The starting design is an antibody Fv, modelled against an archaeal sulfurtransferase of the TusA family.

Target: MVEVLDCKGMMCPMPIVQLAKKMRTMKVGDELELLSDDVGSREDVPSWCQRTGNQLVEAKESGGVFSYRIRKLK

Starting design: VH: QVQLKQSGPGLVQPSQSLSITCTVSGFSVDDYNVHWVRQSPGKGLEWLGVIWVNGGTSYNTPFTSRLSINKDNSKSQVFFKMNSLQSNDTAIYYCARDDVDLVDGIMYWGQGTLVTVSA VL: DILLTQSPVILSVSPGERVSFSCRASQSASSFLHWYQQRTNGSPRLLIKYTSMLADGIPSRFSGSGSGTDFTLSINSVESEDIADYYCQQEKGLVATFGAGTKLELK

A model of the two together, with the target as the first chain:
């Protein structure tokens, strides 16, 4: 199951803060989809995944909205 | 209790290598990133690099050619090695762990290791 | 690399005064800017993370603000225990940098 974490309308650092909080409640192997309209997320989300040891499975953009599928590895 | 304990102070001859072992307790080095930072007397803090949870490393640009960081989780240790020291490398060297809740900011610091590079 | 310039080099204030520390980045650090306190003979202590969020155990007289390239740490009523060096640090991306620091002293 892939839950959607909708962070549209949030500015840096709030999408990353929400992502981190949500990940603590998830099990290893679970995935989530993060939605953001903050352009900073294009650098921030991959960096967060590297820092935490989690996997950025897919990143997409459509109409000013960025979608990141992230798998919890740790 | 989260603790980072560093190997003792060093006197290093010019052009030789520096090695510092950071032994940790209260956490796994496979669950948290470990940073290295130095500080010269009268100068500010200088970030040197990090070993990520997945074993990858990132180094501050001036140090990429002479710095290596490794870890061994079975020993709860992180190893810092820097080559080709000169007198301006005299500093206190720290290992430090980030804050896991937000994964940014360096929350826990070792006691520091004074390294003197003699003439 | 993102260079951080802290100003002034030294701040001299009387107890109870409001003080502000400036940190400017050579290019945007977004909100990935942290502040540290270091007392004489002490290890650095995380004060503010993500520009404006207080770290655990930090008194509410400390606050942070700014974004992008211009960041401020404030103490709204300086106490004698606040005498220390203060550093900003950015962590945008995978390479971090520190500013050169600002020394806070009492008059």
């Amino acid at each position: 199951m892939v839950e959607v974490l909708d962070c549209k309308g949030m500015m840096c650092p709030m999408p990353i803060v929400q992502l981190a909080k949500k990940m603590r409640t998830m099990k290893v192997g679970d995935e989530l989809e993060l939605l953001s309209d903050d352009v900073g997320s294009r650098e921030d989300v991959p960096s967060w995944c590297q820092r935490t040891g989690n996997q950025l499975v897919e990143a997409k953009e459509s109409g000013g909205v960025f979608s990141y599928r992230i798998r919890k590895l740790k | 209790q989260v603790q980072l304990k560093q190997s003792g102070p060093g006197l290093v001859q010019p052009s030789q290598s520096l090695s510092i072992t950071c032994t940790v307790s209260g956490f796994s080095v496979d669950d948290y990133n470990v940073h290295w930072v130095r500080q010269s007397p009268g100068k500010g803090l200088e970030w040197l690099g990090v070993i990520w949870v997945n074993g990858g490393t990132s180094y501050n640009t001036p140090f990429t050619s002479r710095l290596s960081i490794n870890k061994d989780n079975s020993k709860s240790q992180v190893f810092f090695k820097m080559n080709s020291l000169q007198s301006n490398d005299t500093a206190i060297y720290y290992c430090a762990r980030d804050d896991v809740d937000l994964v940014d900011g360096i929350m826990y610091w070792g006691q520091g290791t004074l390294v003197t590079v003699s003439a | 690399d993102i260079l951080l310039t802290q100003s002034p080099v030294i701040l001299s204030v009387s107890p109870g005064e409001r003080v502000s520390f400036s940190c400017r980045a050579s290019q945007s650090a977004s909100s990935f800017l942290h502040w540290y306190q270091q007392r004489t003979n002490g290890s650095p202590r995380l004060l503010i993370k993500y520009t404006s969020m207080l770290a655990d155990g930090i008194p509410s007289r400390f606050s942070g603000s700014g974004s992008g390239t211009d960041f401020t740490l404030s103490i709204n009523s300086v106490e004698s225990e606040d005498i220390a060096d203060y550093y900003c640090q950015q962590e945008k991306g995978l390479v971090a940098t520190f500013g050169a620091g600002t020394k806070l002293e009492l008059k």

Numbering is sequential along each chain, rather than by an antibody scheme. Binder residues carry a VH or VL label, and unlabelled residues belong to the target. All structures and changes in binding here are predictions, not measurements.

The Fv sits on the target helix that carries Glu43, Asp44 and Arg51. VH Trp52 rests against Arg51, VL Glu91 forms a salt bridge with it, and VH Asn33 and the backbones of VL Glu91 and VL Gly93 add hydrogen bonds. Along the helix, VL Lys92 pairs with Glu43 and VL Phe32 covers Asp44. Farther out, VL Ser31 and VL Tyr50 meet Pro13, and VH Asp101 pairs with Arg24. Each design is made from the incumbent, the best so far, and compared with it.

## Design 1: VL 31, 32 and 92

In VL, serine 31 goes to glycine, phenylalanine 32 to alanine and lysine 92 to asparagine. This is expected to hurt badly. The old side chains touch Cys12, Pro13, Asp44 and Glu43, whereas the new design has no reliable pose. Losing an aromatic ring and a salt bridge together plausibly leaves too little support.

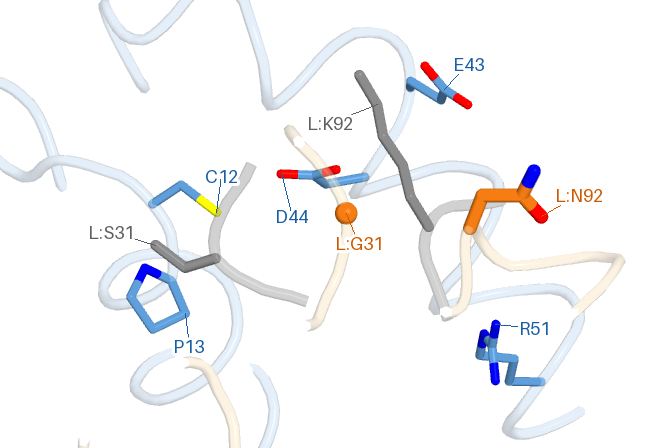
VL serine 31 to glycine and lysine 92 to asparagine, laid onto the earlier pose near Cys12, Pro13, Glu43 and Asp44, with old side chains gray, new ones orange and target residues blue. Here and below, any dashes link polar atoms that lie close in one sampled model; the text counts only contacts that most of the models share.

## Design 2: VH 52, 54 and 101, VL 92

VH tryptophan 52 and asparagine 54 both go to histidine, VH aspartate 101 to glutamine, and VL lysine 92 to valine. Predicted binding is far weaker, and no pose is convincing. The ring against Arg51 shrinks, and the charges that paired with Arg24 and Glu43 disappear. Any of these could be responsible.

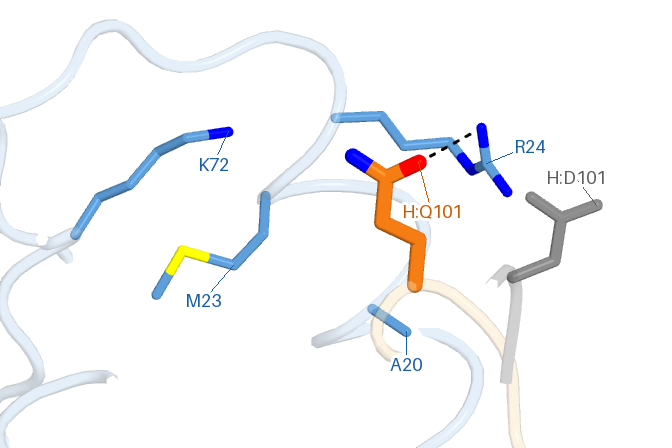
VH aspartate 101 to glutamine, with Ala20, Met23 and Arg24.

## Design 3: VH 103 and 104, VL 92

The substitutions are VH valine 103 to aspartate, VH aspartate 104 to glycine and VL lysine 92 to arginine. The model sees essentially no difference in binding. Arginine's broad, charged tip reaches both Glu43 and Asp44, where lysine paired only with Glu43. But VH Asp103 merely grazes Trp48, which the valine leaned on, so gain and loss may cancel.

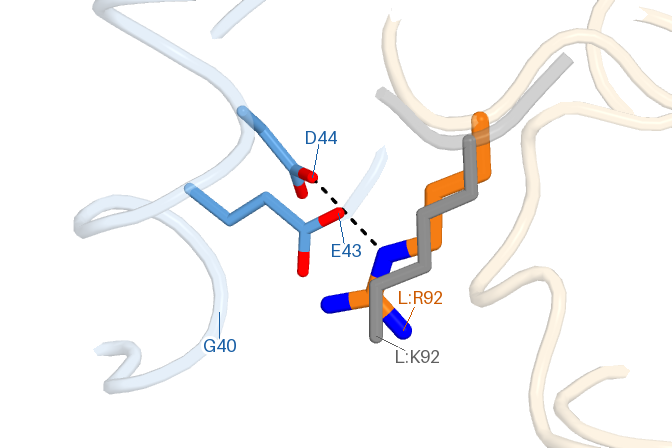
VL lysine 92 to arginine, with Gly40, Glu43 and Asp44.

## Design 4: VH 54 and 102, VL 32

Next come VH asparagine 54 to tyrosine, VH leucine 102 to methionine and VL phenylalanine 32 to leucine. By the model, this design is less likely to bind, and its placement is uncertain. Of the old residues, only VL Phe32 has a firm contact, on Asp44. Its flat ring may matter, though bulk beside Gln50 could also interfere.

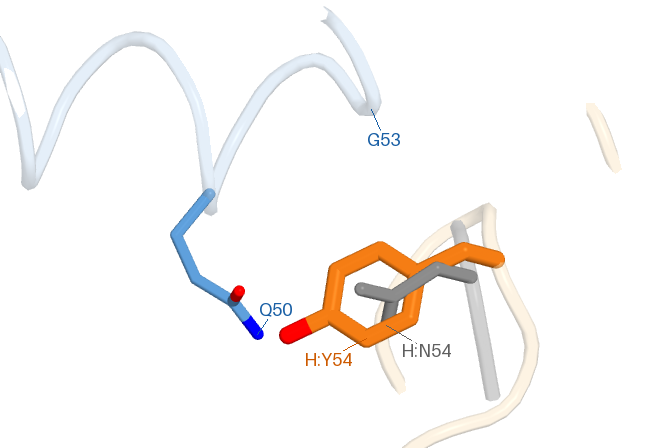
VH asparagine 54 to tyrosine, laid onto the earlier pose beside Gln50 and Gly53.

## Design 5: VH 31 and 53, VL 31 and 92

VH aspartate 31 goes to proline, VH valine 53 to phenylalanine, VL serine 31 to leucine and VL lysine 92 to aspartate. The combination is expected to hurt, and yields no dependable pose. Larger groups replace those against Thr52, Cys12 and Pro13, and an acid replaces the partner of Glu43, making repulsion a likely contributor.

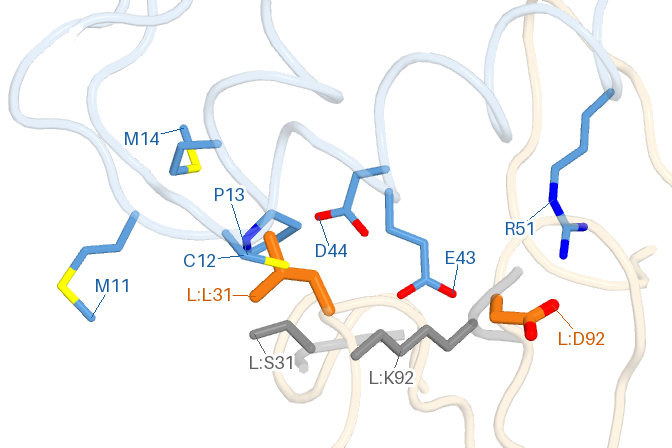
VL serine 31 to leucine and lysine 92 to aspartate, laid onto the earlier pose near Cys12, Pro13, Glu43 and Asp44.

## Design 6: VH 53 and 54, VL 32

With VH valine 53 to glutamine, VH asparagine 54 to aspartate and VL phenylalanine 32 to isoleucine, the Fv is predicted to bind much more weakly. The contact with Thr52 loses its nonpolar partner, and Asp44 again loses its ring. Without a trustworthy pose, the effects cannot be separated.

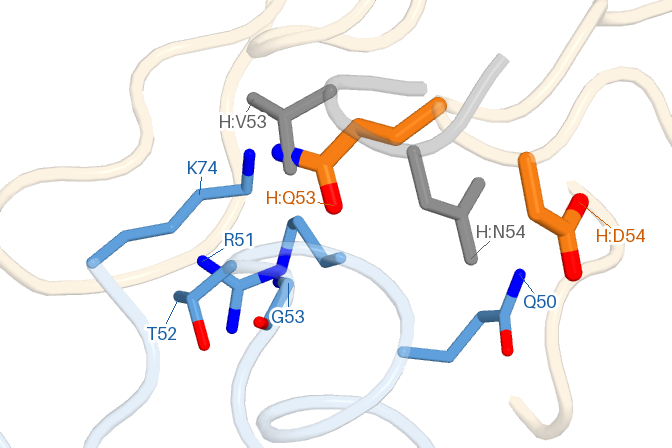
VH valine 53 to glutamine and asparagine 54 to aspartate, with Gln50, Thr52 and Gly53.

## Design 7: VH 104, VL 31 and 92

This design takes VH aspartate 104 to threonine, VL serine 31 to alanine and VL lysine 92 to arginine. It is predicted to bind more tightly and becomes the incumbent, carrying all three forward.

VL Arg92 bridges Glu43 and Asp44, VL Ala31 keeps the contacts with Cys12 and Pro13, and VH Thr104 brushes Arg51. Elsewhere, VH Asn54 gains a hydrogen bond to Gln50 and VL Leu94 settles against Ser47, while VH Val103 leaves Trp48. The added salt bridge is a tempting explanation, but design 3 has it too without improving, so context seems to matter.

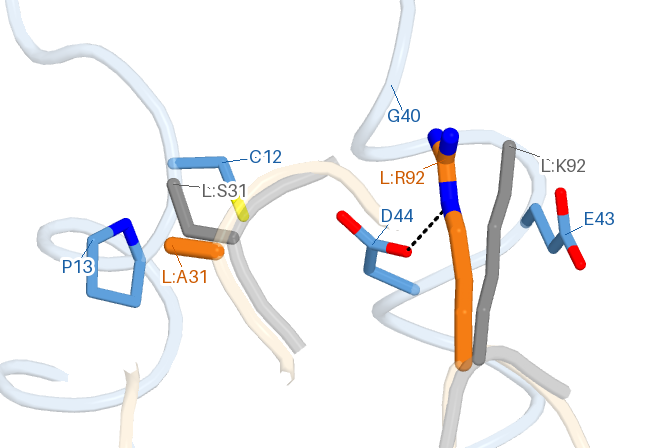
VL lysine 92 to arginine and serine 31 to alanine, with Cys12, Pro13, Glu43 and Asp44.

## Design 8: VL 31, 93 and 94

In VL, alanine 31 goes to arginine, glycine 93 to phenylalanine and leucine 94 to valine. Binding is predicted to weaken. VL Arg31 gains a salt bridge with Asp44 and a hydrogen bond to the Gly40 backbone, but the pose shifts. VL 93 and VH Asn33 lose their hydrogen bonds to Arg51, VH Asn54 loses its bond to Gln50, and the shorter VL Val94 gives up Ser47 and Gln50. The new contacts apparently cannot repay those losses.

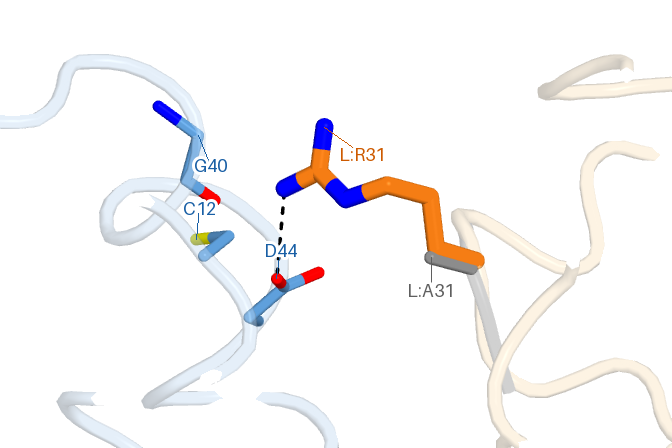
VL alanine 31 to arginine, with the old binder laid onto the new pose near Cys12, Gly40 and Asp44.

## Design 9: VH 33, VL 32 and 50

VH asparagine 33 goes to glutamate, VL phenylalanine 32 to methionine and VL tyrosine 50 to tryptophan. The model finds binding far less likely and cannot settle on a pose. Asparagine's amide can donate a hydrogen bond to the Arg51 backbone, which charged glutamate cannot. The contacts with Cys12, Asp44 and Val17 are altered too, so the cause is unresolved.

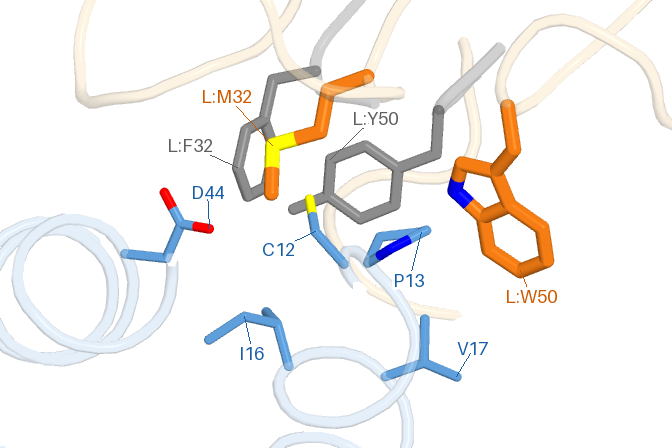
VL phenylalanine 32 to methionine and tyrosine 50 to tryptophan, with Cys12, Pro13, Val17 and Asp44.

## Design 10: VH 53 and 102, VL 53 and 95

In VH, valine 53 goes to leucine and leucine 102 to lysine, while in VL, methionine 53 goes to phenylalanine and valine 95 to lysine. The set is expected to help, and all four pass into the new incumbent.

VH Leu53 sits against Thr52 and Gly53, which the shorter valine only skimmed in the previous incumbent. VH 102 moves from Arg24 to Thr52, VL Lys95 grazes Arg51, and VL Phe53 has no lasting contact. Better coverage of the helix end is a plausible source of the gain.

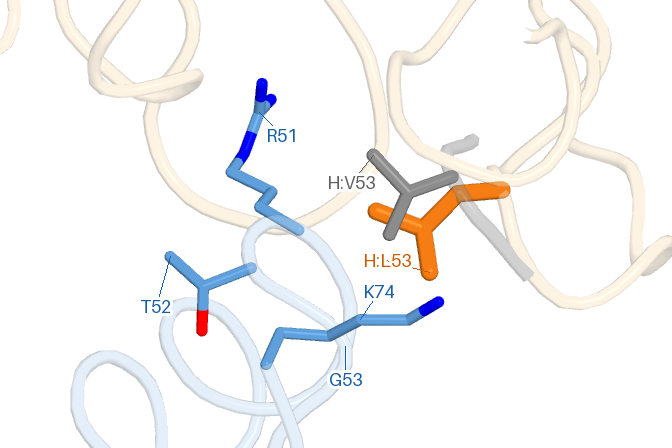
VH valine 53 to leucine, with Arg51, Thr52 and Gly53.

## Design 11: VH 53, VL 30, 32 and 93

VH leucine 53 goes back to valine, alongside VL serine 30 to aspartate, VL phenylalanine 32 to tyrosine and VL glycine 93 to proline. Predicted binding falls sharply. VL Tyr32 adds a hydrogen bond to Asp44, but VH Val53 loosens its hold on Thr52 and Gly53. The backbone bonds from VL 93 and VL Glu91 to Arg51 vanish, as does the VH Asn54 bond to Gln50. Together with design 8, this suggests that the loop relies on glycine's small size and flexibility.

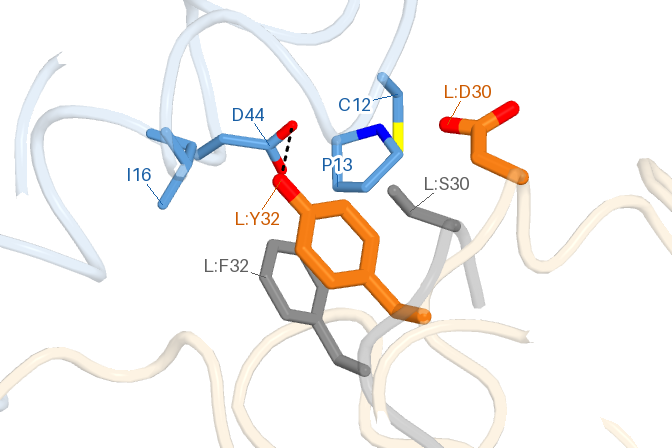
VL phenylalanine 32 to tyrosine and serine 30 to aspartate, with Cys12, Pro13 and Asp44.

## Design 12: VH 102, VL 32 and 95

Here the substitutions are VH lysine 102 to tryptophan, VL phenylalanine 32 to arginine and VL lysine 95 to aspartate. They are expected to hurt greatly. VL Arg32 forms a salt bridge with Asp44, yet the pose moves. VH 102 trades Thr52 for Val17, VL 95 loses its slight touch on Arg51, and VH Asn54 no longer bonds to Gln50. Again, an added charge pair seems not to make up for a disturbed fit.

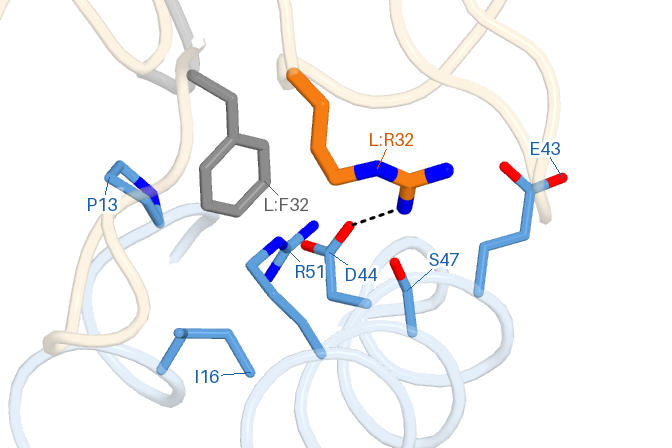
VL phenylalanine 32 to arginine, with Glu43, Asp44 and Ser47.

## Design 13: VH 30 and 54, VL 92

VH aspartate 30 goes to glutamine, VH asparagine 54 to leucine and VL arginine 92 back to lysine. The result is predicted to bind more weakly. VH 30 keeps its backbone bond to Lys74, but VH Leu54 can only lean on Gly53, where asparagine hydrogen-bonded to Gln50. VL Lys92 pairs with Glu43 instead of Asp44. Either change could account for the decline.

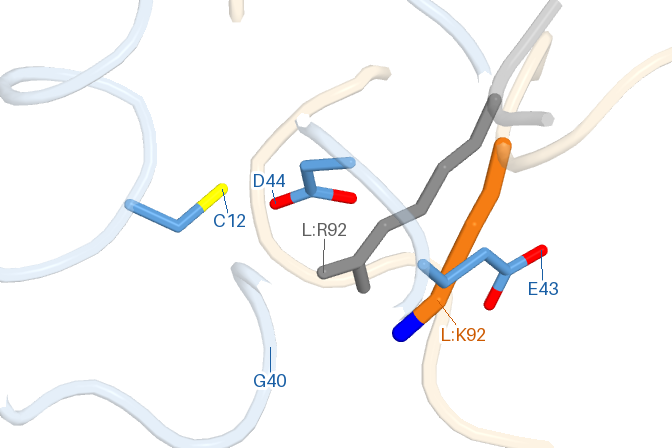
VL arginine 92 to lysine, with Gly40, Glu43 and Asp44.

## Design 14: VH 30 and 53, VL 94

After VH aspartate 30 to glutamate, VH leucine 53 to phenylalanine and VL leucine 94 to lysine, binding is much less likely by the model. No clear pose emerges. Both leucines lay against the target, one on Thr52 and Gly53, the other on Ser47 and Gln50. A rigid ring and a charged chain may be poor replacements.

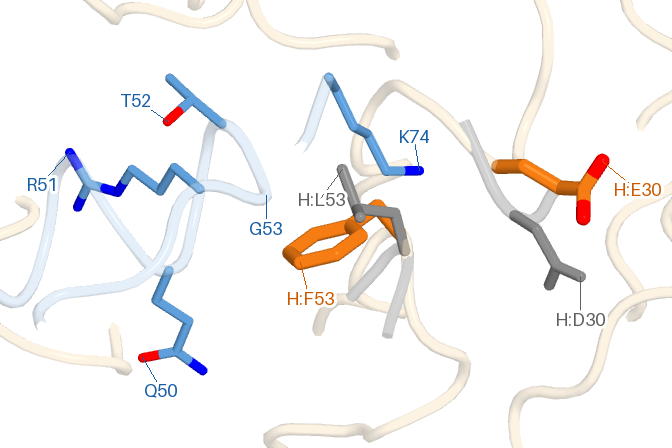
VH leucine 53 to phenylalanine and aspartate 30 to glutamate, with Thr52, Gly53 and Lys74.

## Design 15: VH 30, VL 31 and 50

VH aspartate 30 goes to tyrosine, VL alanine 31 to glycine and VL tyrosine 50 to arginine. Tighter binding is predicted, so this becomes the incumbent. The contacts do not explain why: VH Tyr30 keeps the same backbone bond to Lys74, while VL Gly31 and VL Arg50 touch Pro13 and Val17 more lightly than before. Glycine at VL 31 is evidently tolerable here, which points to the other substitutions in design 1.

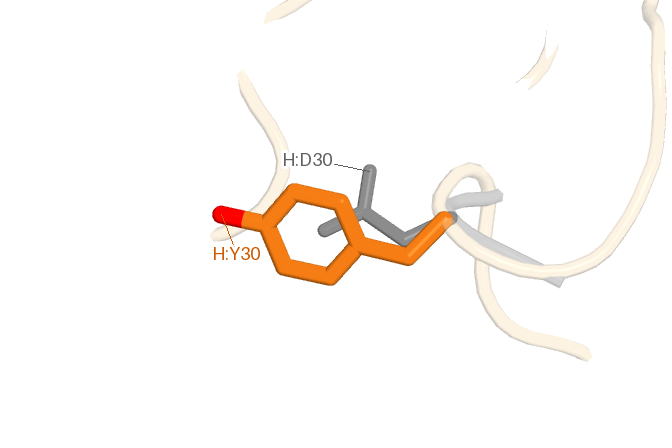
VH aspartate 30 to tyrosine, with no target residue near enough to be drawn.

## What the predictions favor

Design 15 is the best overall. It combines the substitutions kept from designs 7, 10 and 15, has a confidently modelled interface, and is predicted to bind far more tightly than the start.

Final design: VH: QVQLKQSGPGLVQPSQSLSITCTVSGFSVYDYNVHWVRQSPGKGLEWLGVIWLNGGTSYNTPFTSRLSINKDNSKSQVFFKMNSLQSNDTAIYYCARDDVDKVTGIMYWGQGTLVTVSA VL: DILLTQSPVILSVSPGERVSFSCRASQSASGFLHWYQQRTNGSPRLLIKRTSFLADGIPSRFSGSGSGTDFTLSINSVESEDIADYYCQQERGLKATFGAGTKLELK

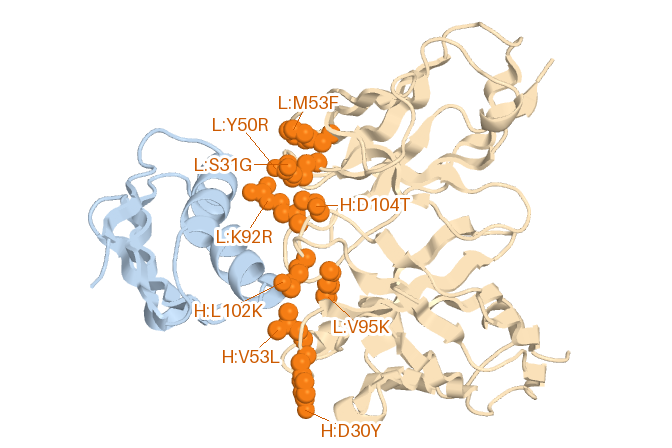
The final complex, with the target pale blue, the binder pale orange and side chains that differ from the start as orange spheres.

Because substitutions came in groups, each preference is an inference. The predictions favor enclosing Arg51 with an acid at VL 91, tryptophan at VH 52, an amide at VH 33 and glycine at VL 93. Asn54 of VH supplies a hydrogen bond to Gln50, and leucines at VL 94 and VH 53 cover the helix and its end, joined by VH Lys102 on Thr52.

The acidic Glu43 and Asp44 patch suits a positive residue at VL 92, preferably arginine, with phenylalanine at VL 32. Every design that replaces this phenylalanine, VH Asn54 or VL Gly93 is predicted to bind more weakly. At the rim, VL 31 does best when small, and close contact with Pro13 and Val17 appears dispensable.

The model argues against a neutral or acidic VL 92, phenylalanine at VH 53, and new salt bridges that come at the expense of the hydrogen bonds to Gln50 and Arg51.